Interviewer: The target is a STAS domain-containing protein from Acinetobacter: MSLLTKNENQYILLDSSINYLDSTAYLSLIFLNGEELTLKSTHLLSVGYTFIYYIKDNQSIKIHINPSSEQTIHKLQLLFDEALNYELSFE

The starting design is a 90-residue minibinder: MSRRKRRLRRIRLMYAAAEEVEAELESQIRKYRRLLAAAGSPDERQRLKAKIAFLKALYAFNLDLMERVRRLMERAEEQVEEEEAEEAAQ

Here is the predicted structure of the unmutated complex.
């Protein structure tokens, strides 16, 4: 999967969601251009204001985002936190 | 590379990535403080103050996340050290 490894494109983040399957949380990011990125929670490294870091194929990937609203990025950060806490509950 | 070592590597990457978010937010807050200092209209000043407050909230959230990831990293490092000690004793 390669949502973006090029530095010239910015994705506009419309929404995000979390789903649970077995003991794993999955985060889905939905972009204005119709693309979707779904990650295991352990592969999302950080959520910044203008970028996201994640792991694919043992490489860390930085993509640049422009949230459609402040609430959009805030929601993603809350879901990331929820996913982290879920993983911790199995330790 | 063992499962414990791969997990530790991921956690270390999470911490490093969170440090980049910290730096980004510090830079954004400085930028908006400069814009606020130069703004004249009351409406623009209010919007800039709201943006700064929002960025500060994200900054505080990221600091809390970094502390939790740091604790995970310490525990993961201990688990790898135990694994290596057990392997050396065989």
């Amino acid at each position: 999967m390669s949502l973006l490894t090029k530095n010239e494109n910015q994705y506009i983040l419309l929404d995000s969601s979390i789903n649970y399957l077995d003991s794993t949380a999955y985060l889905s990011l939905i972009f204005l251009n119709g693309e979707e990125l779904t990650l295991k929670s352990t592969h999302l490294l950080s959520v910044g204001y203008t970028f996201i870091y994640y792991i694919k194929d043992n490489q860390s990937i930085k993509i640049h985002i422009n949230p459609s609203s402040e609430q959009t990025i805030h929601k993603l950060q809350l879901l990331f936190d929820e996913a982290l806490n879920y993983e911790l509950s199995f330790e | 590379m063992s499962r414990r070592k791969r997990r530790l590597r991921r956690i270390r990457l999470m911490y490093a990535a969170a440090e980049e978010v910290e730096a980004e937010l510090e830079s954004q807050i400085r930028k908006y403080r400069r814009l606020l200092a130069a703004a004249g209209s009351p409406d623009e000043r209010q919007r800039l103050k709201a943006k700064i407050a929002f960025l500060k909230a994200l900054y505080a959230f990221n600091l809390d996340l970094m502390e939790r990831v740091r604790r995970l990293m310490e525990r993961a490092e201990e688990q790898v050290e135990e694994e290596e000690a057990e392997e050396a004793a065989q």

Where do they meet?

Designer: The binder's first helix follows the target's strands and loop around Leu45 to Tyr53. Its second lies against the target's helical face, from Glu70 to Leu88. All structures and binding effects here are computed, and only experiments could confirm them.

Interviewer: What does leucine in place of the binder's Ala18 do?

Designer: It is predicted to bind better. Alanine only grazes target Ser46, whereas leucine rests against it, and the backbone of binder Ala17 gains a hydrogen bond to that serine. The larger side chain probably fills spare room. This becomes the baseline.

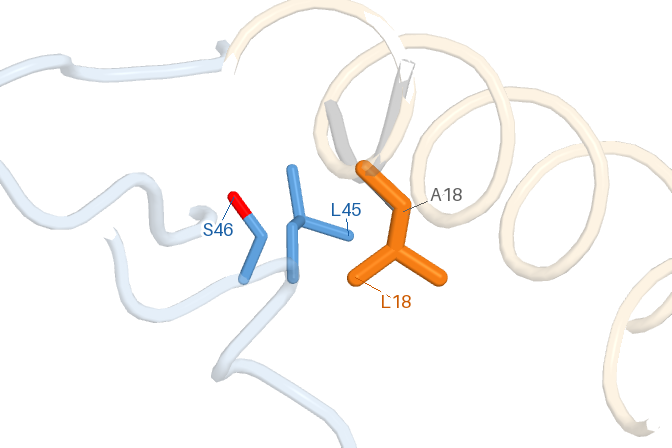
Leucine in place of Ala18 near target Leu45 and Ser46, with the old side chain gray, the new orange and the target blue. In every panel, a dashed line is a polar contact in that particular model; only those that persist from model to model count as bonds in the text.

Interviewer: Staying on the binder's first helix, serine in place of Leu13 and valine in place of Met14?

Designer: Computed binding goes down sharply. Both positions still touch target Leu45. Shorter side chains may cover that greasy residue less well, but neither change is isolated.

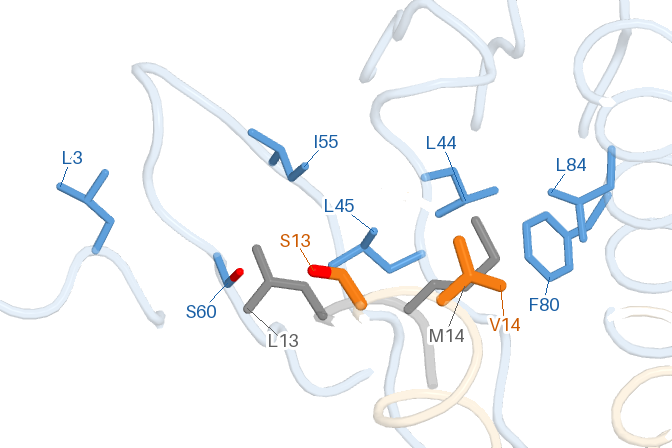
Serine at 13 and valine at 14, with target Leu44, Leu45 and Ile55.

Interviewer: Phenylalanine in place of Glu24, with valine in place of Leu65?

Designer: The calculation strongly disfavors it. Glu24 hydrogen-bonds to the target backbone at Tyr49 and Thr50, and to Thr50's side chain. Phenylalanine cannot, and touches only target Phe51. Binder Gln28 also loses target Tyr49, while valine keeps leucine's contact with target Phe80.

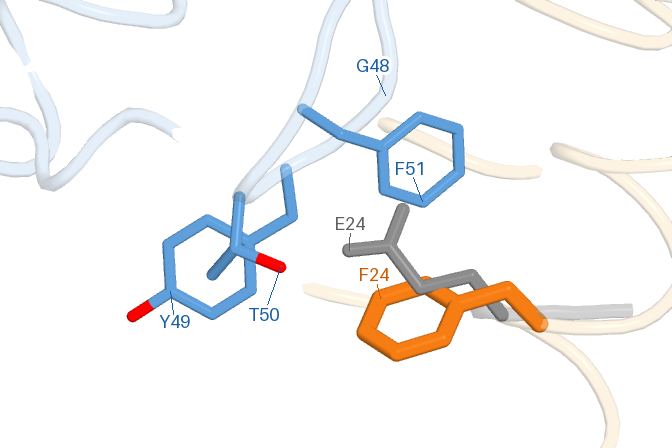
Phenylalanine at 24 beside target Tyr49, Thr50 and Phe51.

Interviewer: What about phenylalanine in place of Glu24 and glutamate in place of Gln28?

Designer: That is predicted to bind far worse. The ring meets target Tyr49 and Phe51, but the hydrogen bonds are gone. Glu28 finds no lasting partner, and binder Ala17 loses its contacts with target Leu45 and Ser46.

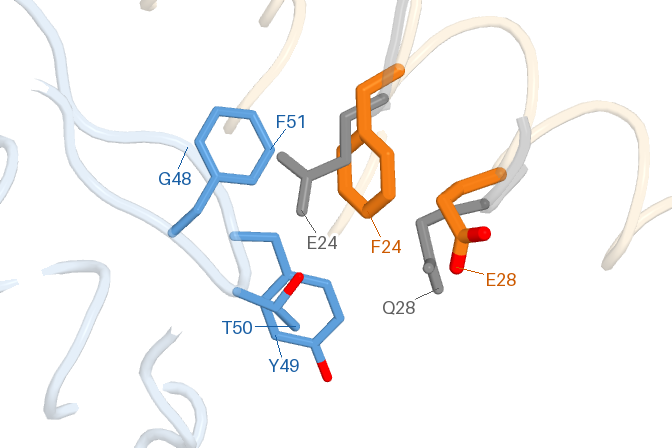
Phenylalanine at 24 and glutamate at 28, with target Gly48 through Phe51.

Interviewer: And phenylalanine in place of Glu24 alone?

Designer: It is far inferior by the score, and no reliable bound arrangement emerges. So this change is enough to do the damage, presumably because the target loop needs a hydrogen-bond acceptor.

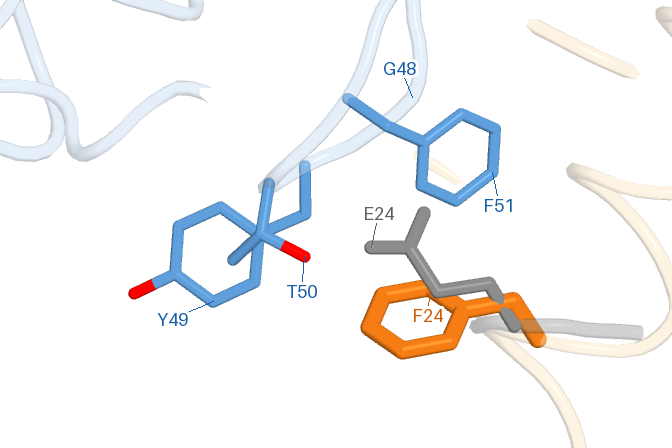
Phenylalanine at 24, shown with target Gly48 through Phe51.

Interviewer: On the binder's second helix, asparagine in place of Leu58 and tryptophan in place of Phe61?

Designer: The pair is expected to reduce affinity greatly. Position 58 trades packing against target Tyr49 for a hydrogen bond to target Gln77. Position 61 keeps Gln77 but shifts from target Asp81 to Phe80. Either change could be responsible.

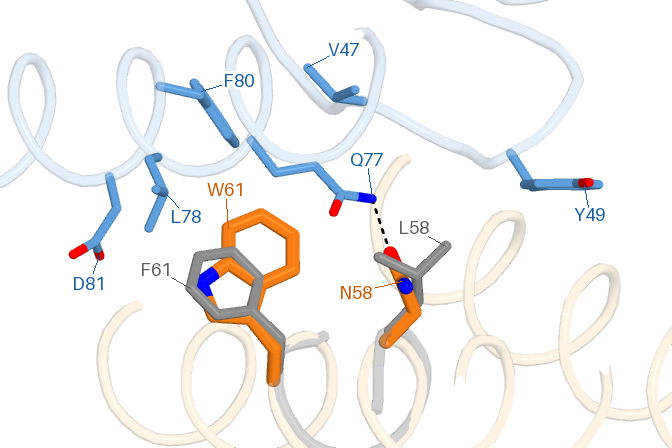
Asparagine at 58 and tryptophan at 61, with target Tyr49, Gln77, Phe80 and Asp81.

Interviewer: Glutamine in place of Met14, together with phenylalanine in place of Glu24?

Designer: Computed binding drops steeply. Glutamine adds hydrogen bonds to the target backbone at Leu44 and Leu45, but Glu24's bonds vanish, and binder Asp64 nears the similarly charged target Asp81. Since phenylalanine does such harm alone, we learn little about glutamine.

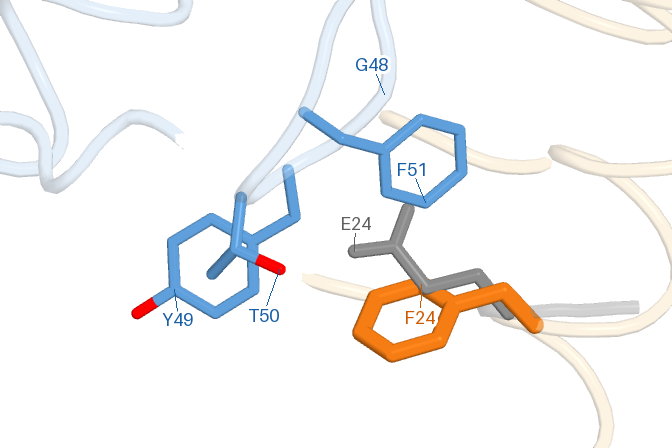
Phenylalanine at 24 next to target Tyr49, Thr50 and Phe51.

Interviewer: Then glutamine in place of Met14 with asparagine in place of Leu58?

Designer: This trial is heavily disfavored by the calculation. Glutamine bonds to the backbone of target Leu45, and asparagine again swaps target Tyr49 for Gln77. Both trials containing Asn58 fare badly, hinting that a small polar residue suits that spot poorly.

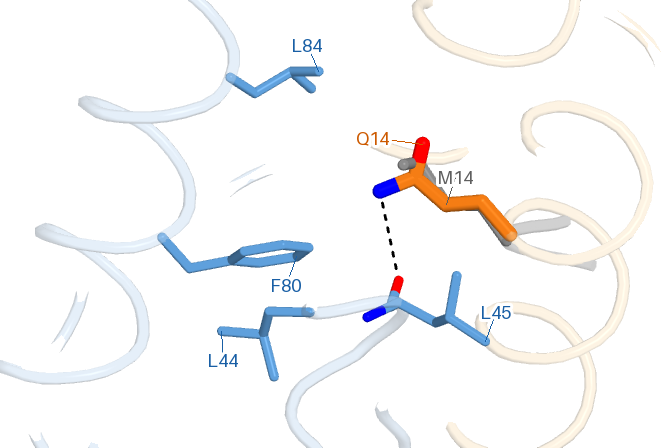
Glutamine at 14 with target Leu44, Leu45, Phe80 and Leu84.

Interviewer: How about arginine in place of Glu20 and alanine in place of Leu55?

Designer: The design is predicted to bind much worse, and cannot be placed on the target with confidence. Glu20 normally hydrogen-bonds to target Tyr53 and forms a salt bridge with target Lys62, which arginine would likely repel. Alanine also removes bulk that lay against target Tyr49.

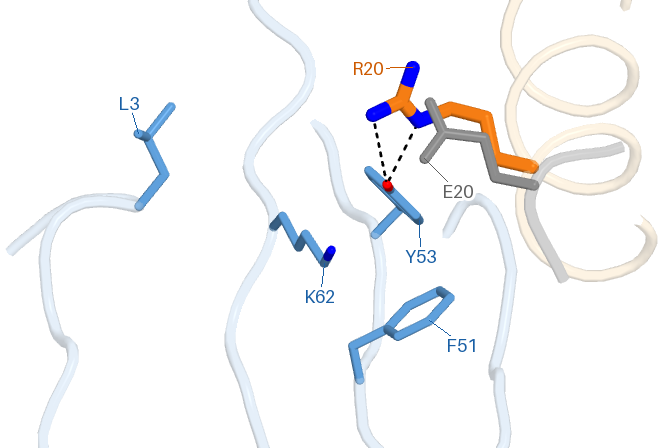
Arginine at 20 with target Phe51, Tyr53 and Lys62.

Interviewer: Tryptophan in place of Phe61, with arginine in place of Gln79?

Designer: That is expected to enhance affinity. Phenylalanine touches target Gln77 and Asp81; tryptophan also reaches His74 and Leu78, and its ring nitrogen can supply the new hydrogen bond to Asp81. The gain comes despite binder Leu58 leaving target Tyr49 and binder Asp64 approaching Asp81. Position 79 has no steady contact before or after, so tryptophan is the likelier cause, though it is not isolated. Both changes join the baseline.

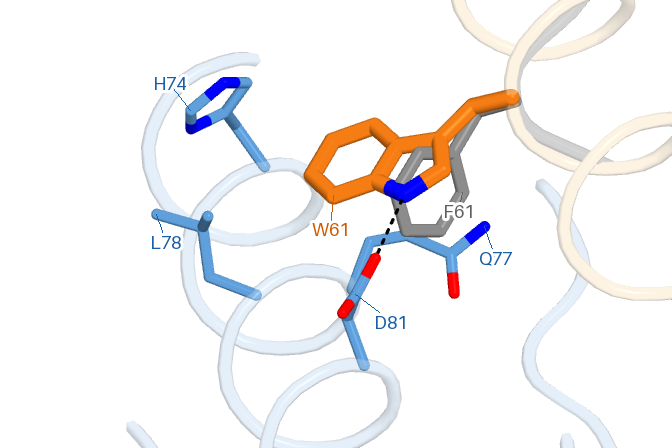
Tryptophan at 61 with target His74, Gln77, Leu78 and Asp81.

Interviewer: Isoleucine in place of Arg7 and tyrosine in place of Arg79?

Designer: By the score, it is far inferior. In this baseline, Arg7 forms salt bridges with target Glu87 and Glu91, which uncharged isoleucine cannot replace. Position 79 stays clear of the target, and binder Trp61 loses its hydrogen bond. The missing salt bridges are a plausible cause.

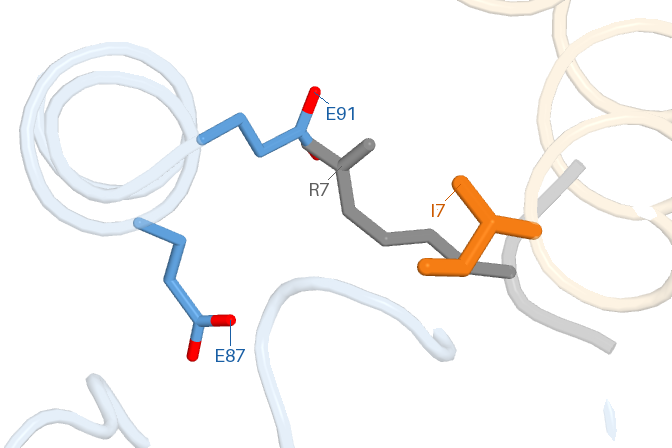
Isoleucine at 7 with target Glu87 and Glu91.

Interviewer: Isoleucine in place of Leu13 and glutamine in place of Leu18?

Designer: Computed binding goes down a long way. Isoleucine still touches target Leu45. Glutamine exchanges packing on target Ser46 for a hydrogen bond to Leu45's backbone, and binder Trp61 loses target His74 and its bond to Asp81. Position 18 may prefer nonpolar bulk, consistent with leucine's earlier gain.

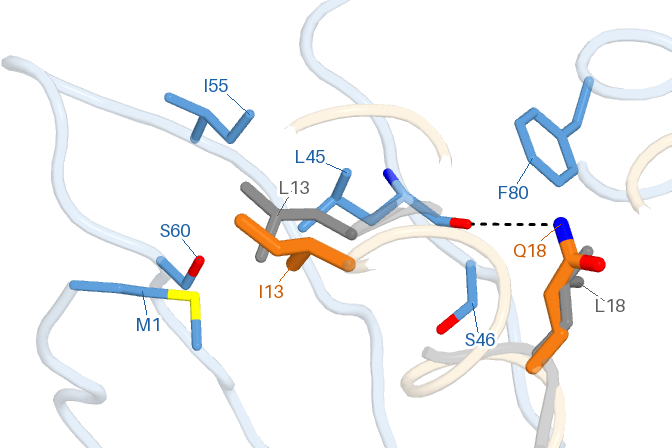
Isoleucine at 13 and glutamine at 18, with target Leu45, Ser46 and Ile55.

Interviewer: Leucine in place of Glu24 and aspartate in place of Phe54?

Designer: This is predicted to bind far worse, with no dependable model of the complex. Leucine cannot make Glu24's hydrogen bonds. Aspartate removes a ring that sits against target Tyr49, Glu70 and Ile73, and would put negative charge near that glutamate.

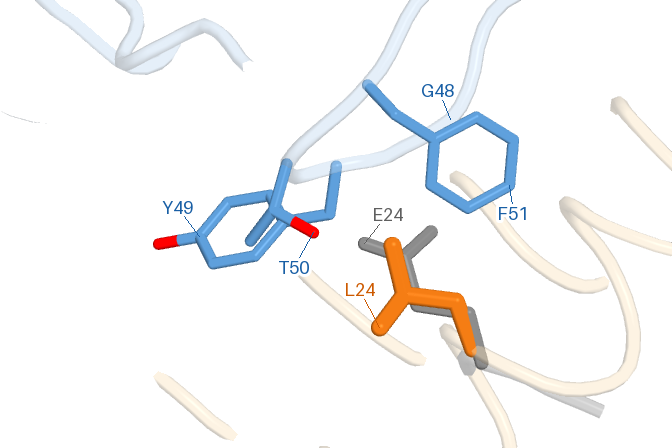
Leucine at 24, laid onto the earlier design's pose, with target Gly48 through Phe51.

Interviewer: Leucine in place of Glu20, with lysine in place of Arg68?

Designer: The calculation disfavors them strongly. Leucine still touches target Tyr53 but gives up the hydrogen bond to it and the salt bridge to target Lys62. Lysine keeps arginine's polar links to target Asp81 and Asn85 while losing Leu84. Binder Arg10 and Trp61 lose polar contacts too. I suspect position 20, though the blame may be shared.

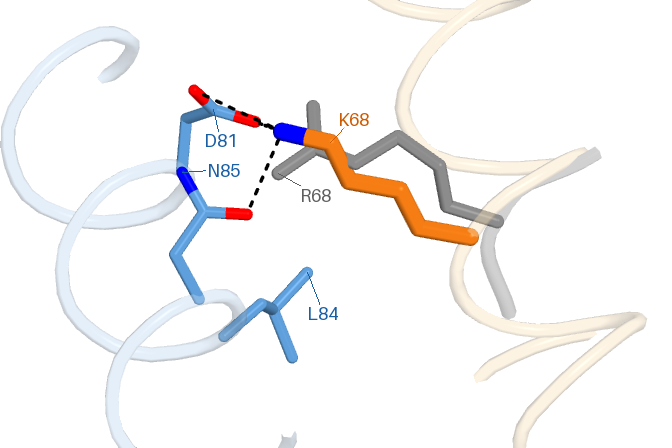
Lysine at 68 with target Asp81, Leu84 and Asn85.

Interviewer: Serine in place of Glu24 and isoleucine in place of Val69?

Designer: Affinity is expected to fall greatly. Serine is polar but apparently too short to bond with the loop, touching only target Phe51. Isoleucine skims target Leu84, where valine was snug, and binder Trp61 slips off target His74 and Leu78.

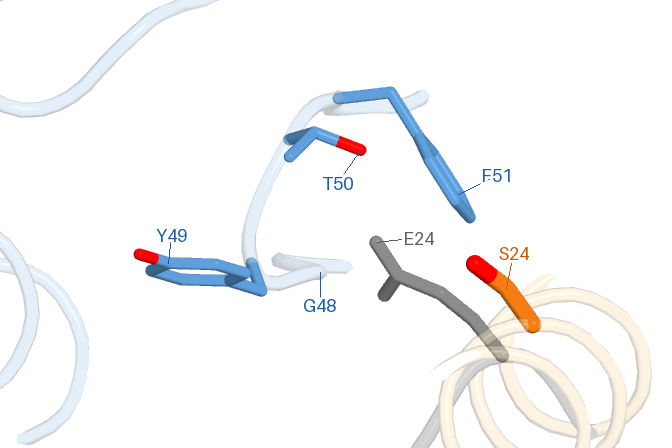
Serine at 24 with target Tyr49, Thr50 and Phe51.

Interviewer: What does phenylalanine in place of Glu24 do alone on the present baseline?

Designer: Again it is predicted to bind much worse, and its position on the target is uncertain. The changes at 61 and 79 do not appear to compensate for the missing loop bonds.

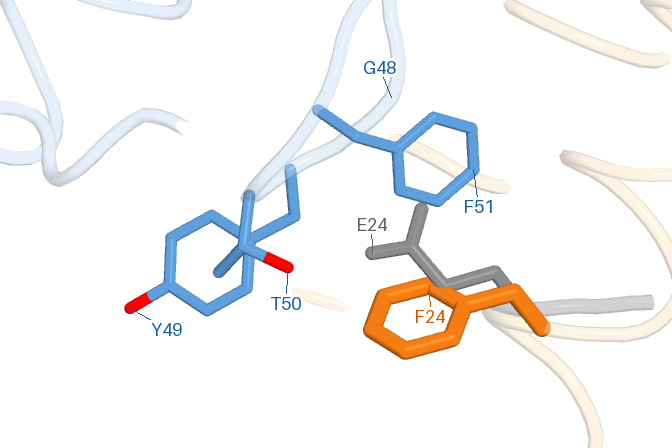
Phenylalanine at 24 alongside target Gly48 through Phe51.

Interviewer: Glutamine in place of Met14, with alanine in place of the binder's Glu81?

Designer: Computed binding goes up. Glutamine keeps methionine's packing on target Leu45 and adds hydrogen bonds to the backbone of Leu44 and Leu45, although binder Leu13 loses touch with Leu45. Position 81 has no steady contact either way. The new bonds probably help, and the earlier losses with glutamine may reflect its partner changes, but it never appears alone. Both changes are kept.

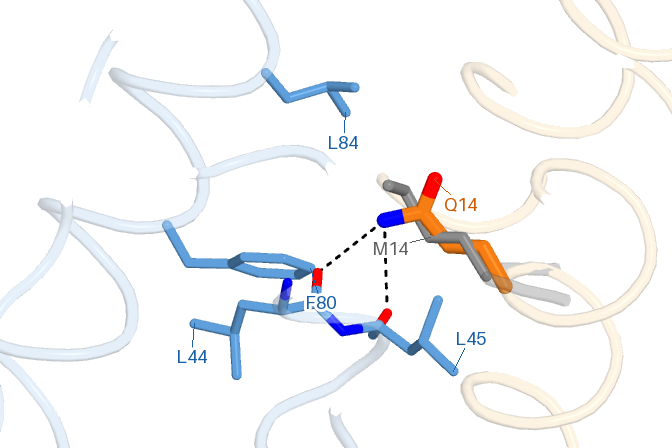
Glutamine at 14 beside target Leu44 and Leu45, with Phe80 and Leu84.

Interviewer: Which design is best overall?

Designer: That one, carrying Gln14, Leu18, Trp61, Arg79 and Ala81. It has a confidently modelled interface and is predicted to bind far better than the start: MSRRKRRLRRIRLQYAALEEVEAELESQIRKYRRLLAAAGSPDERQRLKAKIAFLKALYAWNLDLMERVRRLMERAEERVAEEEAEEAAQ

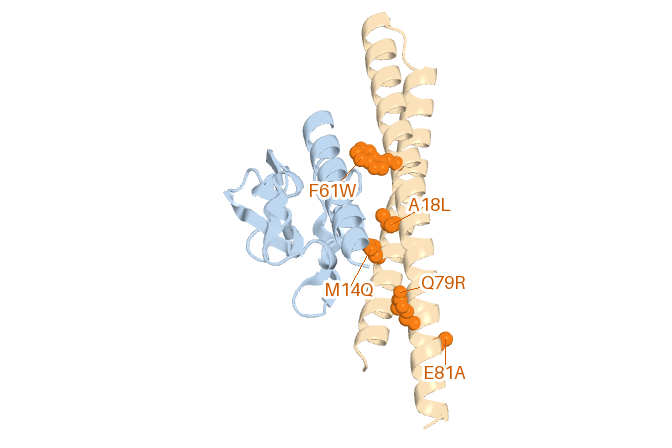
The final complex, with the target pale blue, the binder pale orange and the changed side chains as orange spheres.

Interviewer: So what does this target want from a binder?

Designer: Most clearly, the predictions favor glutamate at binder position 24, bonding to the target's Tyr49 and Thr50. Along the neighboring target strand, they favor leucine at 18 against Ser46 and probably glutamine at 14 for the backbone.

Paired changes give weaker evidence for the rest: glutamate at 20 for target Tyr53 and Lys62, arginine at 7 for target Glu91, and tryptophan at 61 and arginine at 68 around target Asp81. The favored designs also keep nonpolar side chains at 54, 55 and 58, near target Tyr49.

The predictions argue against replacing Glu24 with anything greasy or short, removing charges that pair with the target, or giving up nonpolar bulk merely to gain a hydrogen bond.